# Side-chain changes in a minibinder against a Schleiferilactobacillus prebacteriocin

The target is a prebacteriocin from Schleiferilactobacillus, or possibly one domain of it.

Target sequence: MNTKEKKLFQALDQAYMDPDVKKDPSLTAMIEENAEVLNASDSNDAYIHAVANLANGISQYYLTHRGVPEVLMSIYQLIKADIPEAHVDADYYRKKAEAIGLSFFPVIFH

Starting binder sequence: SLPYNSPRAIRLRAKIRAKSKDVHDKKITVDILANALGNAKGALSKAEIKQLIEDTLDEAMVLMAEVAELMKELNS

The predicted pose of the binder on its target:
């Protein structure tokens, strides 16, 4: 398992034990399915497939619940650079975040 | 300026840390919602998702201004 796959698998393993994830069968299913994808294959295709599934699953959960558990926020940040090509509207809002300084706001607690 | 270990300086730094995490969470939230614009299927319209993004950006601007005020107070 390569470095990115190992980091993602470890993050999924930690999320599986999170109390807010354990309360919600849809979140436990999301974690289990993508951990299985990574465990079944070391390929880059398996990694990208899991990334795409998690990105879409987290976004859909946010729309339904108006939030996600903090551990899923962390997973989203971990995979963000590897999410398949963004929609054109996403570029507009990325530029808007840059214009207000949000993209460059200092990360004080990392 | 306040002494580094004064009770007020300790309280201000704790507030700055907490609000800065909230700003970071707003940044991630914008990324999550922007991704949803391309892939939303029935839960919310694109207009509703765009409104959530705008609200999140407005909240982020308020939080960033609050952090700036706290930093000024700490360094006053």
């Amino acid at each position: 398992m390569n470095t990115k796959e190992k980091k993602l698998f470890q993050a999924l393993d930690q999320a599986y034990m999170d109390p807010d994830v354990k309360k919600d069968p849809s979140l436990t299913a999301m974690i289990e399915e993508n951990a299985e994808v990574l465990n079944a294959s070391d390929s880059n295709d398996a990694y990208i497939h899991a990334v795409a599934n998690l990105a879409n699953g987290i976004s859909q959960y946010y729309l339904t619940h108006r939030g996600v558990p903090e551990v899923l926020m962390s997973i989203y940040q971990l995979i963000k650079a590897d999410i398949p090509e963004a929609h054109v509207d996403a570029d507009y809002y990325r530029k808007k975040a840059e214009a207000i300084g949000l993209s460059f706001f200092p990360v004080i607690f990392h | 300026s306040l002494p580094y270990n004064s009770p007020r300086a300790i309280r201000l730094r704790a507030k700055i840390r907490a609000k800065s995490k909230d700003v970071h969470d707003k940044k991630i939230t914008v990324d999550i919602l922007a991704n949803a614009l391309g892939n939303a299927k029935g839960a919310l319209s694109k207009a509703e998702i765009k409104q959530l993004i705008e609200d999140t950006l407005d909240e982020a601007m308020v939080l960033m201004a609050e952090v700036a005020e706290l930093m000024k107070e700490l360094n006053s």

All structures and outcomes described here are computed predictions, and none has been checked by experiment.

## 1. V67→F

The first step, V67→F in the binder's second helix, ranks about level with the starting design, which serves as the reference. Valine rests against the target's F105, and the larger phenylalanine keeps this contact while also reaching I108. Elsewhere, binder S20 gains hydrogen bonds to the target backbone at P106 and I108. An aromatic ring suits such nonpolar neighbors, but the added contacts bring no evident advantage, and valine stays.

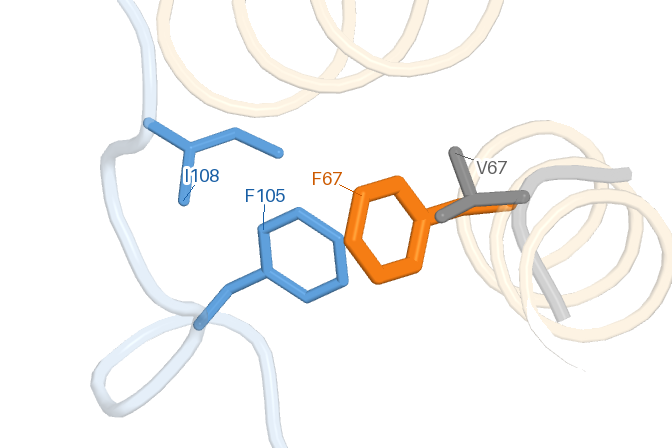
Binder V67→F beside target F105 and I108, with the old side chain in gray, the new one in orange and the target's residues in blue. Each close-up shows one of several predicted models, with close polar atoms joined by dashes; a bond that most other predictions lack is treated as absent in the text.

## 2. E54→N

With E54→N, also in the second helix, the ranking is essentially unchanged. The glutamate lies against the target's K96 and forms a salt bridge with it. Asparagine is shorter and neutral, so it cannot supply that charge pairing, although the model is too uncertain to show what it does instead. The salt bridge appears dispensable here, but the change offers no gain and is not kept.

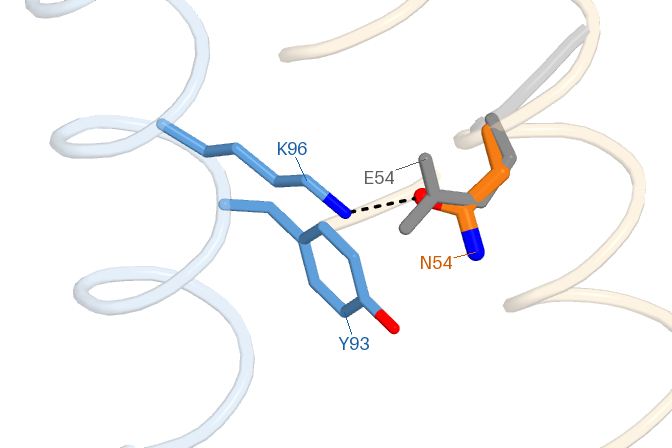
Binder E54→N, shown with target Y93 and K96.

## 3. L33→K and E54→Q

Combining L33→K in the first helix with E54→Q in the second is predicted to weaken binding. In the reference, binder L33 meets the ring of target Y62, and binder E54 pairs with target K96. Neither replacement can be placed reliably. Since removing the charge at position 54 was tolerated in step 2, a lysine at the hydrophobic contact with Y62 is the likelier cause. Glutamine is not tested alone, however, so this remains an inference. Both changes are dropped.

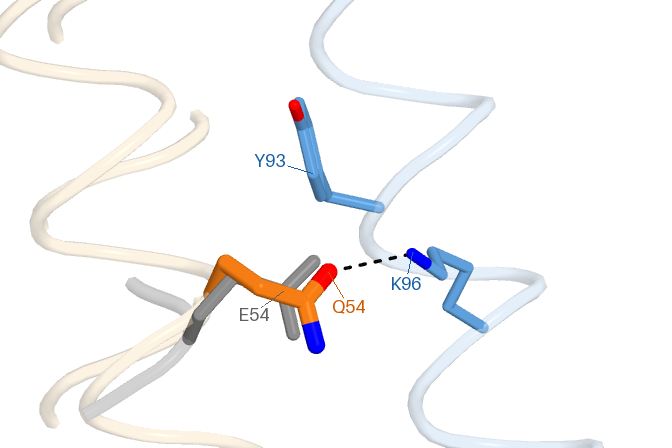
Binder E54→Q near target Y93 and K96.

## 4. A43→K

A43→K, in the loop between the binder's helices, ranks better and gives a new reference. Neither alanine nor lysine makes lasting contact with the target, so the contacts do not explain the gain. Lysine is generally comfortable in solvent and adds positive charge, and its effect may be indirect.

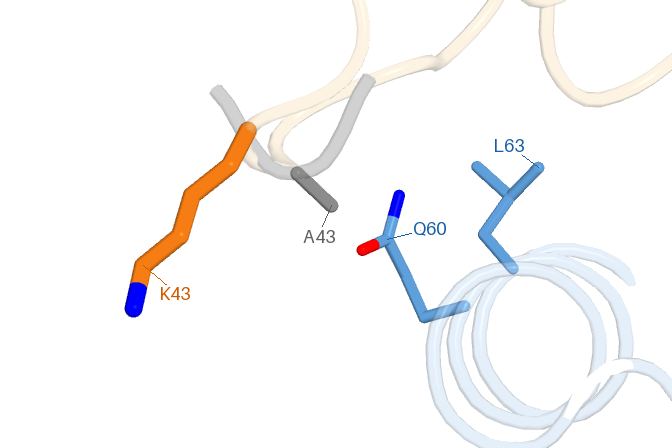
Binder A43→K, shown with target Q60 and L63.

## 5. R17→Y and G38→A

The calculation is indifferent to R17→Y and G38→A, made together in the first helix. Tyrosine lies against the target's F109, as arginine did. Glycine only grazes target H87, whereas the methyl group of alanine makes fuller contact, and binder K41 gains a backbone hydrogen bond with target Q60. Alanine also usually stabilizes a helix relative to glycine. These features produce no net benefit, and the reference stands.

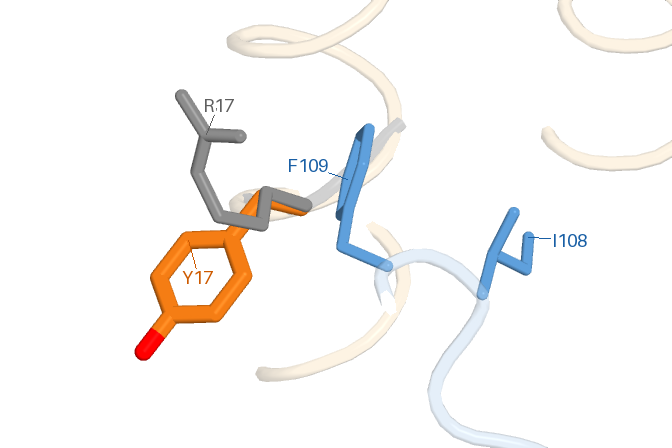
Binder R17→Y beside target I108 and F109.

## 6. L52→F

The calculation disfavors L52→F in the second helix. Leucine contacts R66 in a target loop, and phenylalanine touches both R66 and Y62. Binder T29 gains a hydrogen bond to Y62, while binder I28 loses its contact with target Y76. One reading is that the rigid ring crowds Y62 and disturbs the seating of the first helix, at a cost that outweighs the new contacts. Leucine is retained.

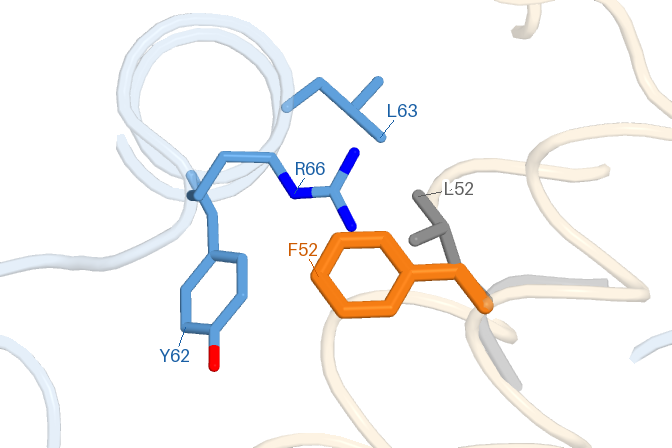
Binder L52→F among target Y62, L63 and R66.

## 7. S20→L

S20→L in the first helix is predicted to strengthen binding, and it enters the reference. Serine brushes the target segment from F105 to I108, whereas leucine has no persistent partner on the target.

The larger differences lie elsewhere. Binder R17 and V23 lose contact with target F109 and F105, respectively. Binder K27 leaves target L102, settles against A97 and I100, and hydrogen-bonds to the backbone of I100. The gain may come from this rearrangement around the target's C-terminal region, or from leucine's greater preference for a helix.

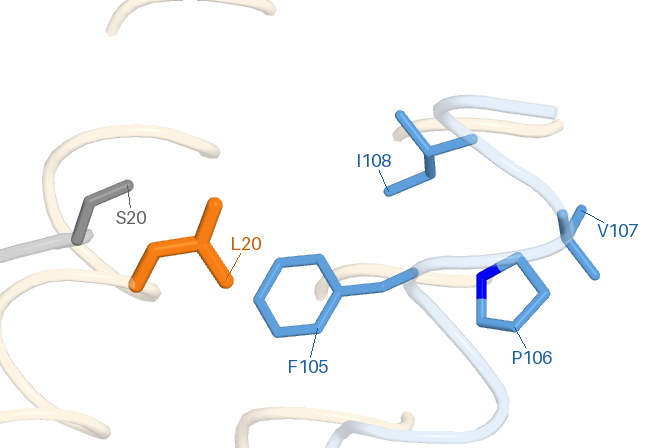
Binder S20→L, shown with target F105, P106, V107 and I108.

## 8. T29→I and V30→F

The neighboring first-helix changes T29→I and V30→F together rank worse. Isoleucine keeps threonine's contact with target Y62 and adds M73. Phenylalanine keeps valine's contacts with target Y93 and A97 and adds R94. Binder L20 and V23 also come to touch target F105.

Binder K27, however, loses the contacts with A97 and I100 that it gained in step 7, including the hydrogen bond, and now lies near the like charge of target K80. The bulky ring at position 30 could be displacing it, although the pair does not separate the two effects. Neither change is carried forward from this step.

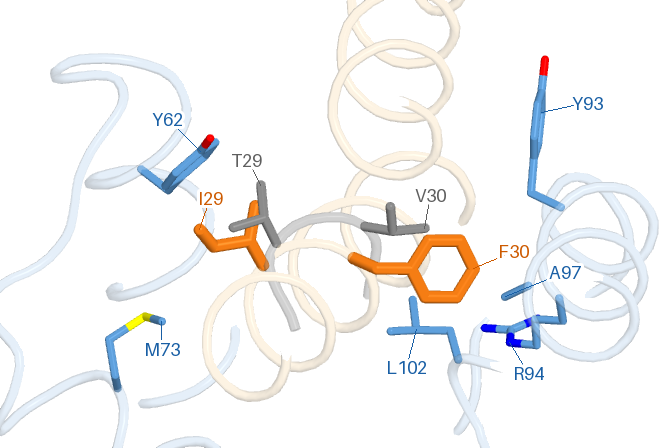
Binder T29→I and V30→F with target Y62, M73, Y93, R94, A97 and L102.

## 9. M71→L

M71→L, near the end of the second helix, leaves the ranking much as it was. The flexible methionine touches target F104 and I108, while the shorter, branched leucine reaches only I108. Losing the F104 contact has no evident cost, which suggests that it contributes little from this position. The reference keeps methionine.

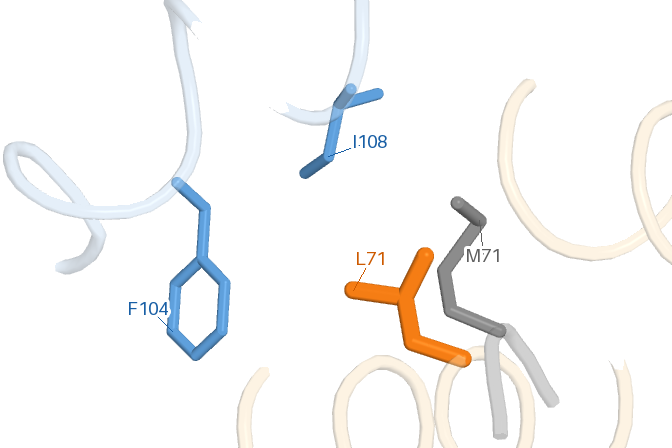
Binder M71→L beside target F104 and I108.

## 10. L33→V and G42→Q

The pair L33→V, in the first helix, and G42→Q, in the loop, is favored by the calculation. Valine preserves leucine's contact with target Y62 using a smaller hydrophobic side chain. Glycine makes only glancing contact with target Q60, whereas glutamine is long enough to lie against L63. A closer fit at Y62 and added contact from the loop are both plausible reasons, and neither change can take sole credit. Both join the reference.

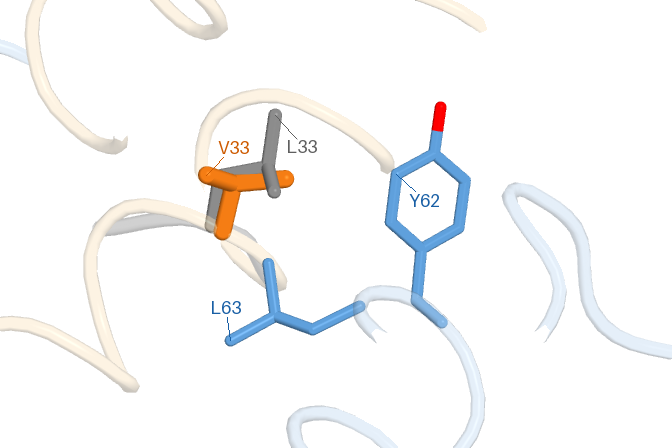
Binder L33→V next to target Y62 and L63.

## 11. V67→A

Trimming the second helix with V67→A makes no appreciable difference to the ranking. In the current reference, valine no longer holds a steady contact with the target, and alanine makes none either. Together with the phenylalanine of step 1, this suggests that side-chain size matters little at position 67. Valine remains.

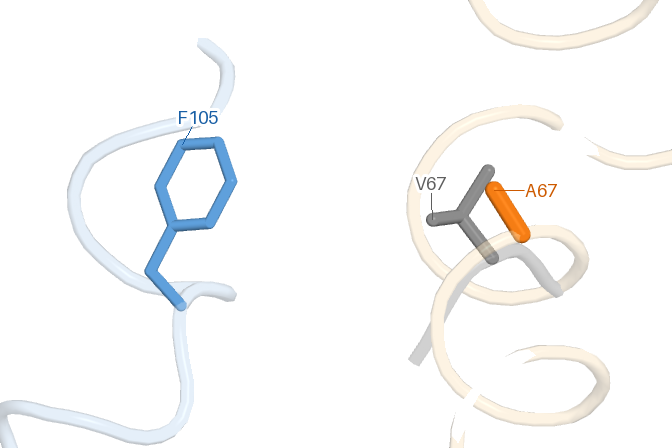
Binder V67→A, shown with target F105.

## 12. T29→I and N39→H

T29→I in the first helix, now paired with N39→H in the loop, ranks better, and the variant becomes the reference. Isoleucine meets target Y62 as threonine did, but replaces the hydroxyl with a nonpolar group that should suit the aromatic ring. Histidine lies against target N56, giving up the hydrogen bond that asparagine made to it.

Either change could be responsible. Because T29→I appears both here and in the lower-ranked pair of step 8, suspicion for that loss falls more on V30→F, though the two references differ.

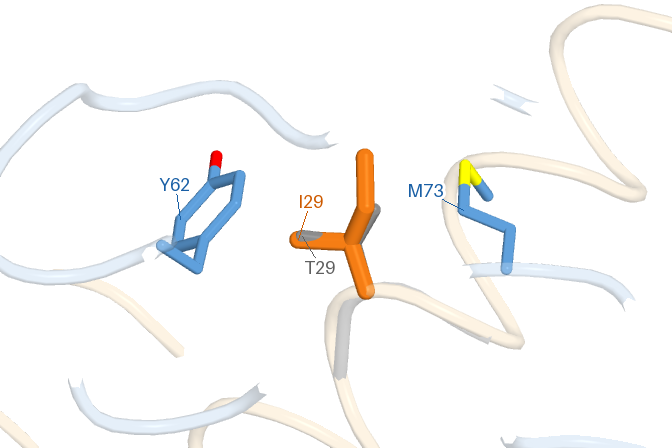
Binder T29→I near target Y62 and M73.

## 13. M71→L

Repeated on the newer reference, M71→L is again neutral in the calculation. This time neither side chain stays in contact with the target, so the end of the second helix seems peripheral to the interface. Binder L37 loses its contact with target H87 without evident penalty. The change is not adopted.

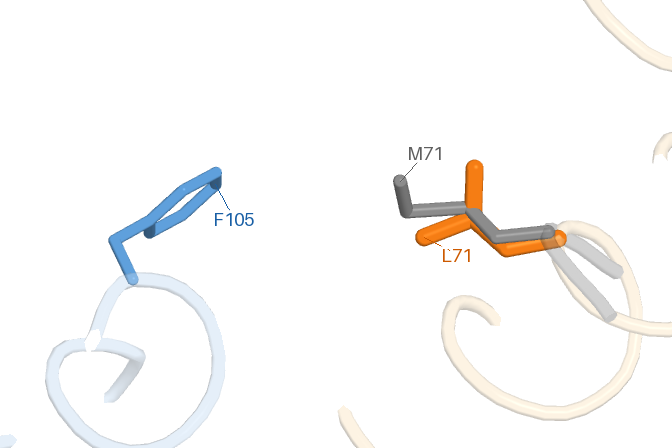
Binder M71→L, shown with target F105.

## 14. L37→Y and L57→F

Introducing L37→Y in the first helix and L57→F in the second is predicted to weaken binding. Binder L37 nestles among target H87, D89 and Y93. Tyrosine retains only D89, to which it now hydrogen-bonds. At position 57, phenylalanine keeps the contact with target K96 but exchanges A97 for I100.

Binder K50 loses its contact and salt bridge with D89, and binder L52 parts from target R66, while binder M71 gains a contact with target I108. Tyrosine may compete with K50 for the aspartate, or either ring may be too bulky for its site. Both leucines stay.

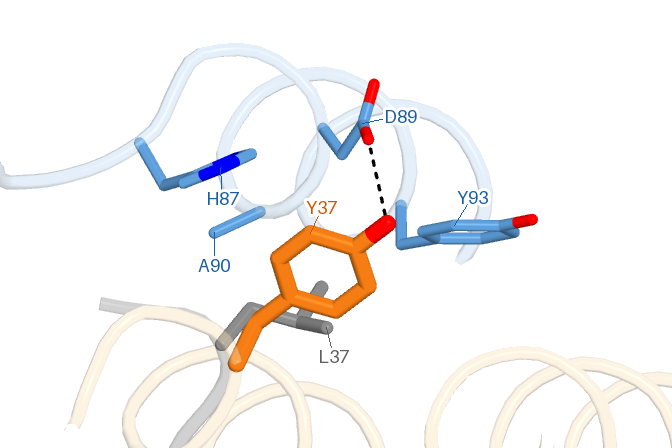
Binder L37→Y among target H87, D89, A90 and Y93.

## 15. H24→N and D31→E

H24→N and D31→E, both in the first helix, rank on a par with the reference. Histidine only skims target Q77, and asparagine has no stable contact. Binder D31 lies against target Y76 and R94, hydrogen-bonding to the tyrosine through side chain and backbone and forming a salt bridge with the arginine.

The longer glutamate keeps the backbone bond and still touches R94, but loses the side-chain bond, moves its salt bridge to target K80 and approaches the like charge of target E98. Binder M71 also picks up target I108. These exchanges may roughly cancel, and the reference is unchanged.

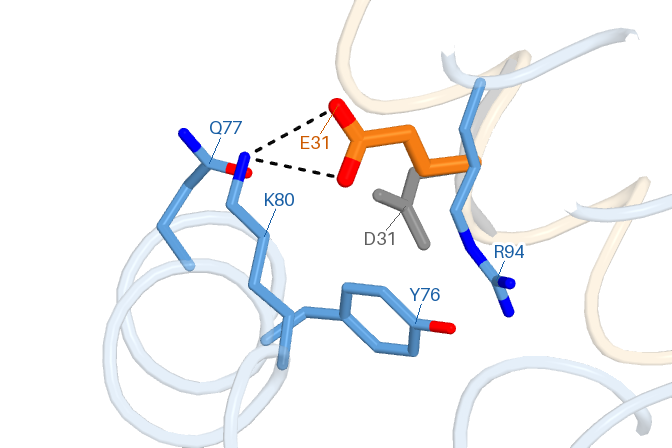
Binder D31→E with target Y76, Q77, K80 and R94.

## 16. A34→I

A34→I in the first helix is neither favored nor disfavored. Alanine faces target A90, and isoleucine extends the contact to Y93. Binder V30 loses its contacts with target Y93 and A97, and binder K27 trades its side-on contact with A97 for a hydrogen bond to that residue's backbone. Binder D31 gains a salt bridge with target K80, and binder N35 a hydrogen bond to target N56. The added bulk seems to redistribute contacts without improving the fit, so alanine is kept.

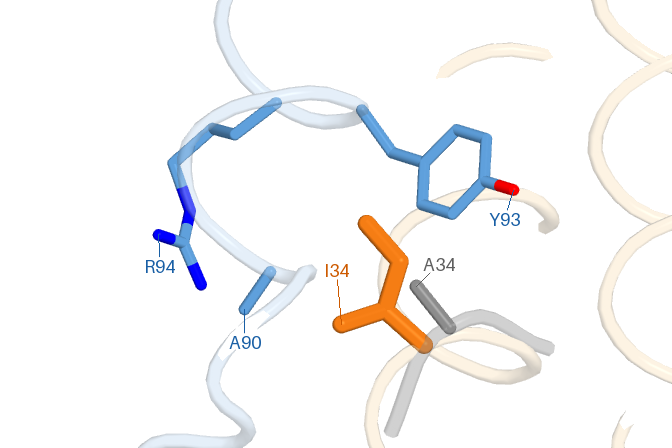
Binder A34→I beside target A90, Y93 and R94.

## The final design and the target's preferences

The best design overall is the reference from step 12, carrying S20→L, T29→I, L33→V, N39→H, G42→Q and A43→K. It ranks far better than the starting design, and its interface is predicted with confidence.

Final binder sequence: SLPYNSPRAIRLRAKIRAKLKDVHDKKIIVDIVANALGHAKQKLSKAEIKQLIEDTLDEAMVLMAEVAELMKELNS

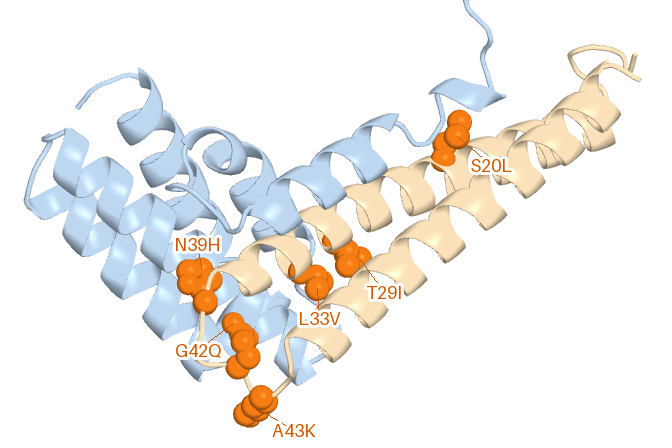
The whole final complex, with the target in pale blue, the binder in pale orange and the side chains that differ from the start as orange spheres.

In the final model, the binder's first helix carries much of the interface. Binder I29, I32 and V33 gather around target Y62, with I32 also contacting I58, S59 and Y76, while binder I28 meets target M73 and Q77. Binder V30, A34, L37, I53 and L57 cover the target surface from H87 to A97, centered on Y93, and binder A60, M61, M64 and A68 continue along target I100, G101 and F104. The predictions favor keeping compact aliphatic side chains around Y62 and Y93, although several of these positions, including I32, are never varied.

Polar contacts complete the modelled interface. The predictions are consistent with an acid at binder position 31 for target Y76 and R94, a lysine at 50 for target D89, and a lysine at 27 that reaches the target's I100 backbone. Binder N35 hydrogen-bonds to target A55 and S59, and binder K21 pairs with target E70. In the binder loop, the favored designs place H39 against target N56 and Q42 within hydrogen-bonding reach of target Q60. They also carry L20 and K43, whose benefits appear indirect, whereas the changes tried at 67 and 71 matter little.

The calculation disfavors phenylalanine at binder position 52 and, with the caution due to paired changes, lysine at 33 and aromatic rings at 30, 37 and 57. Overall, the predictions favor moderately sized hydrophobic side chains that leave the neighboring polar contacts in place over larger ones that simply touch more of the target.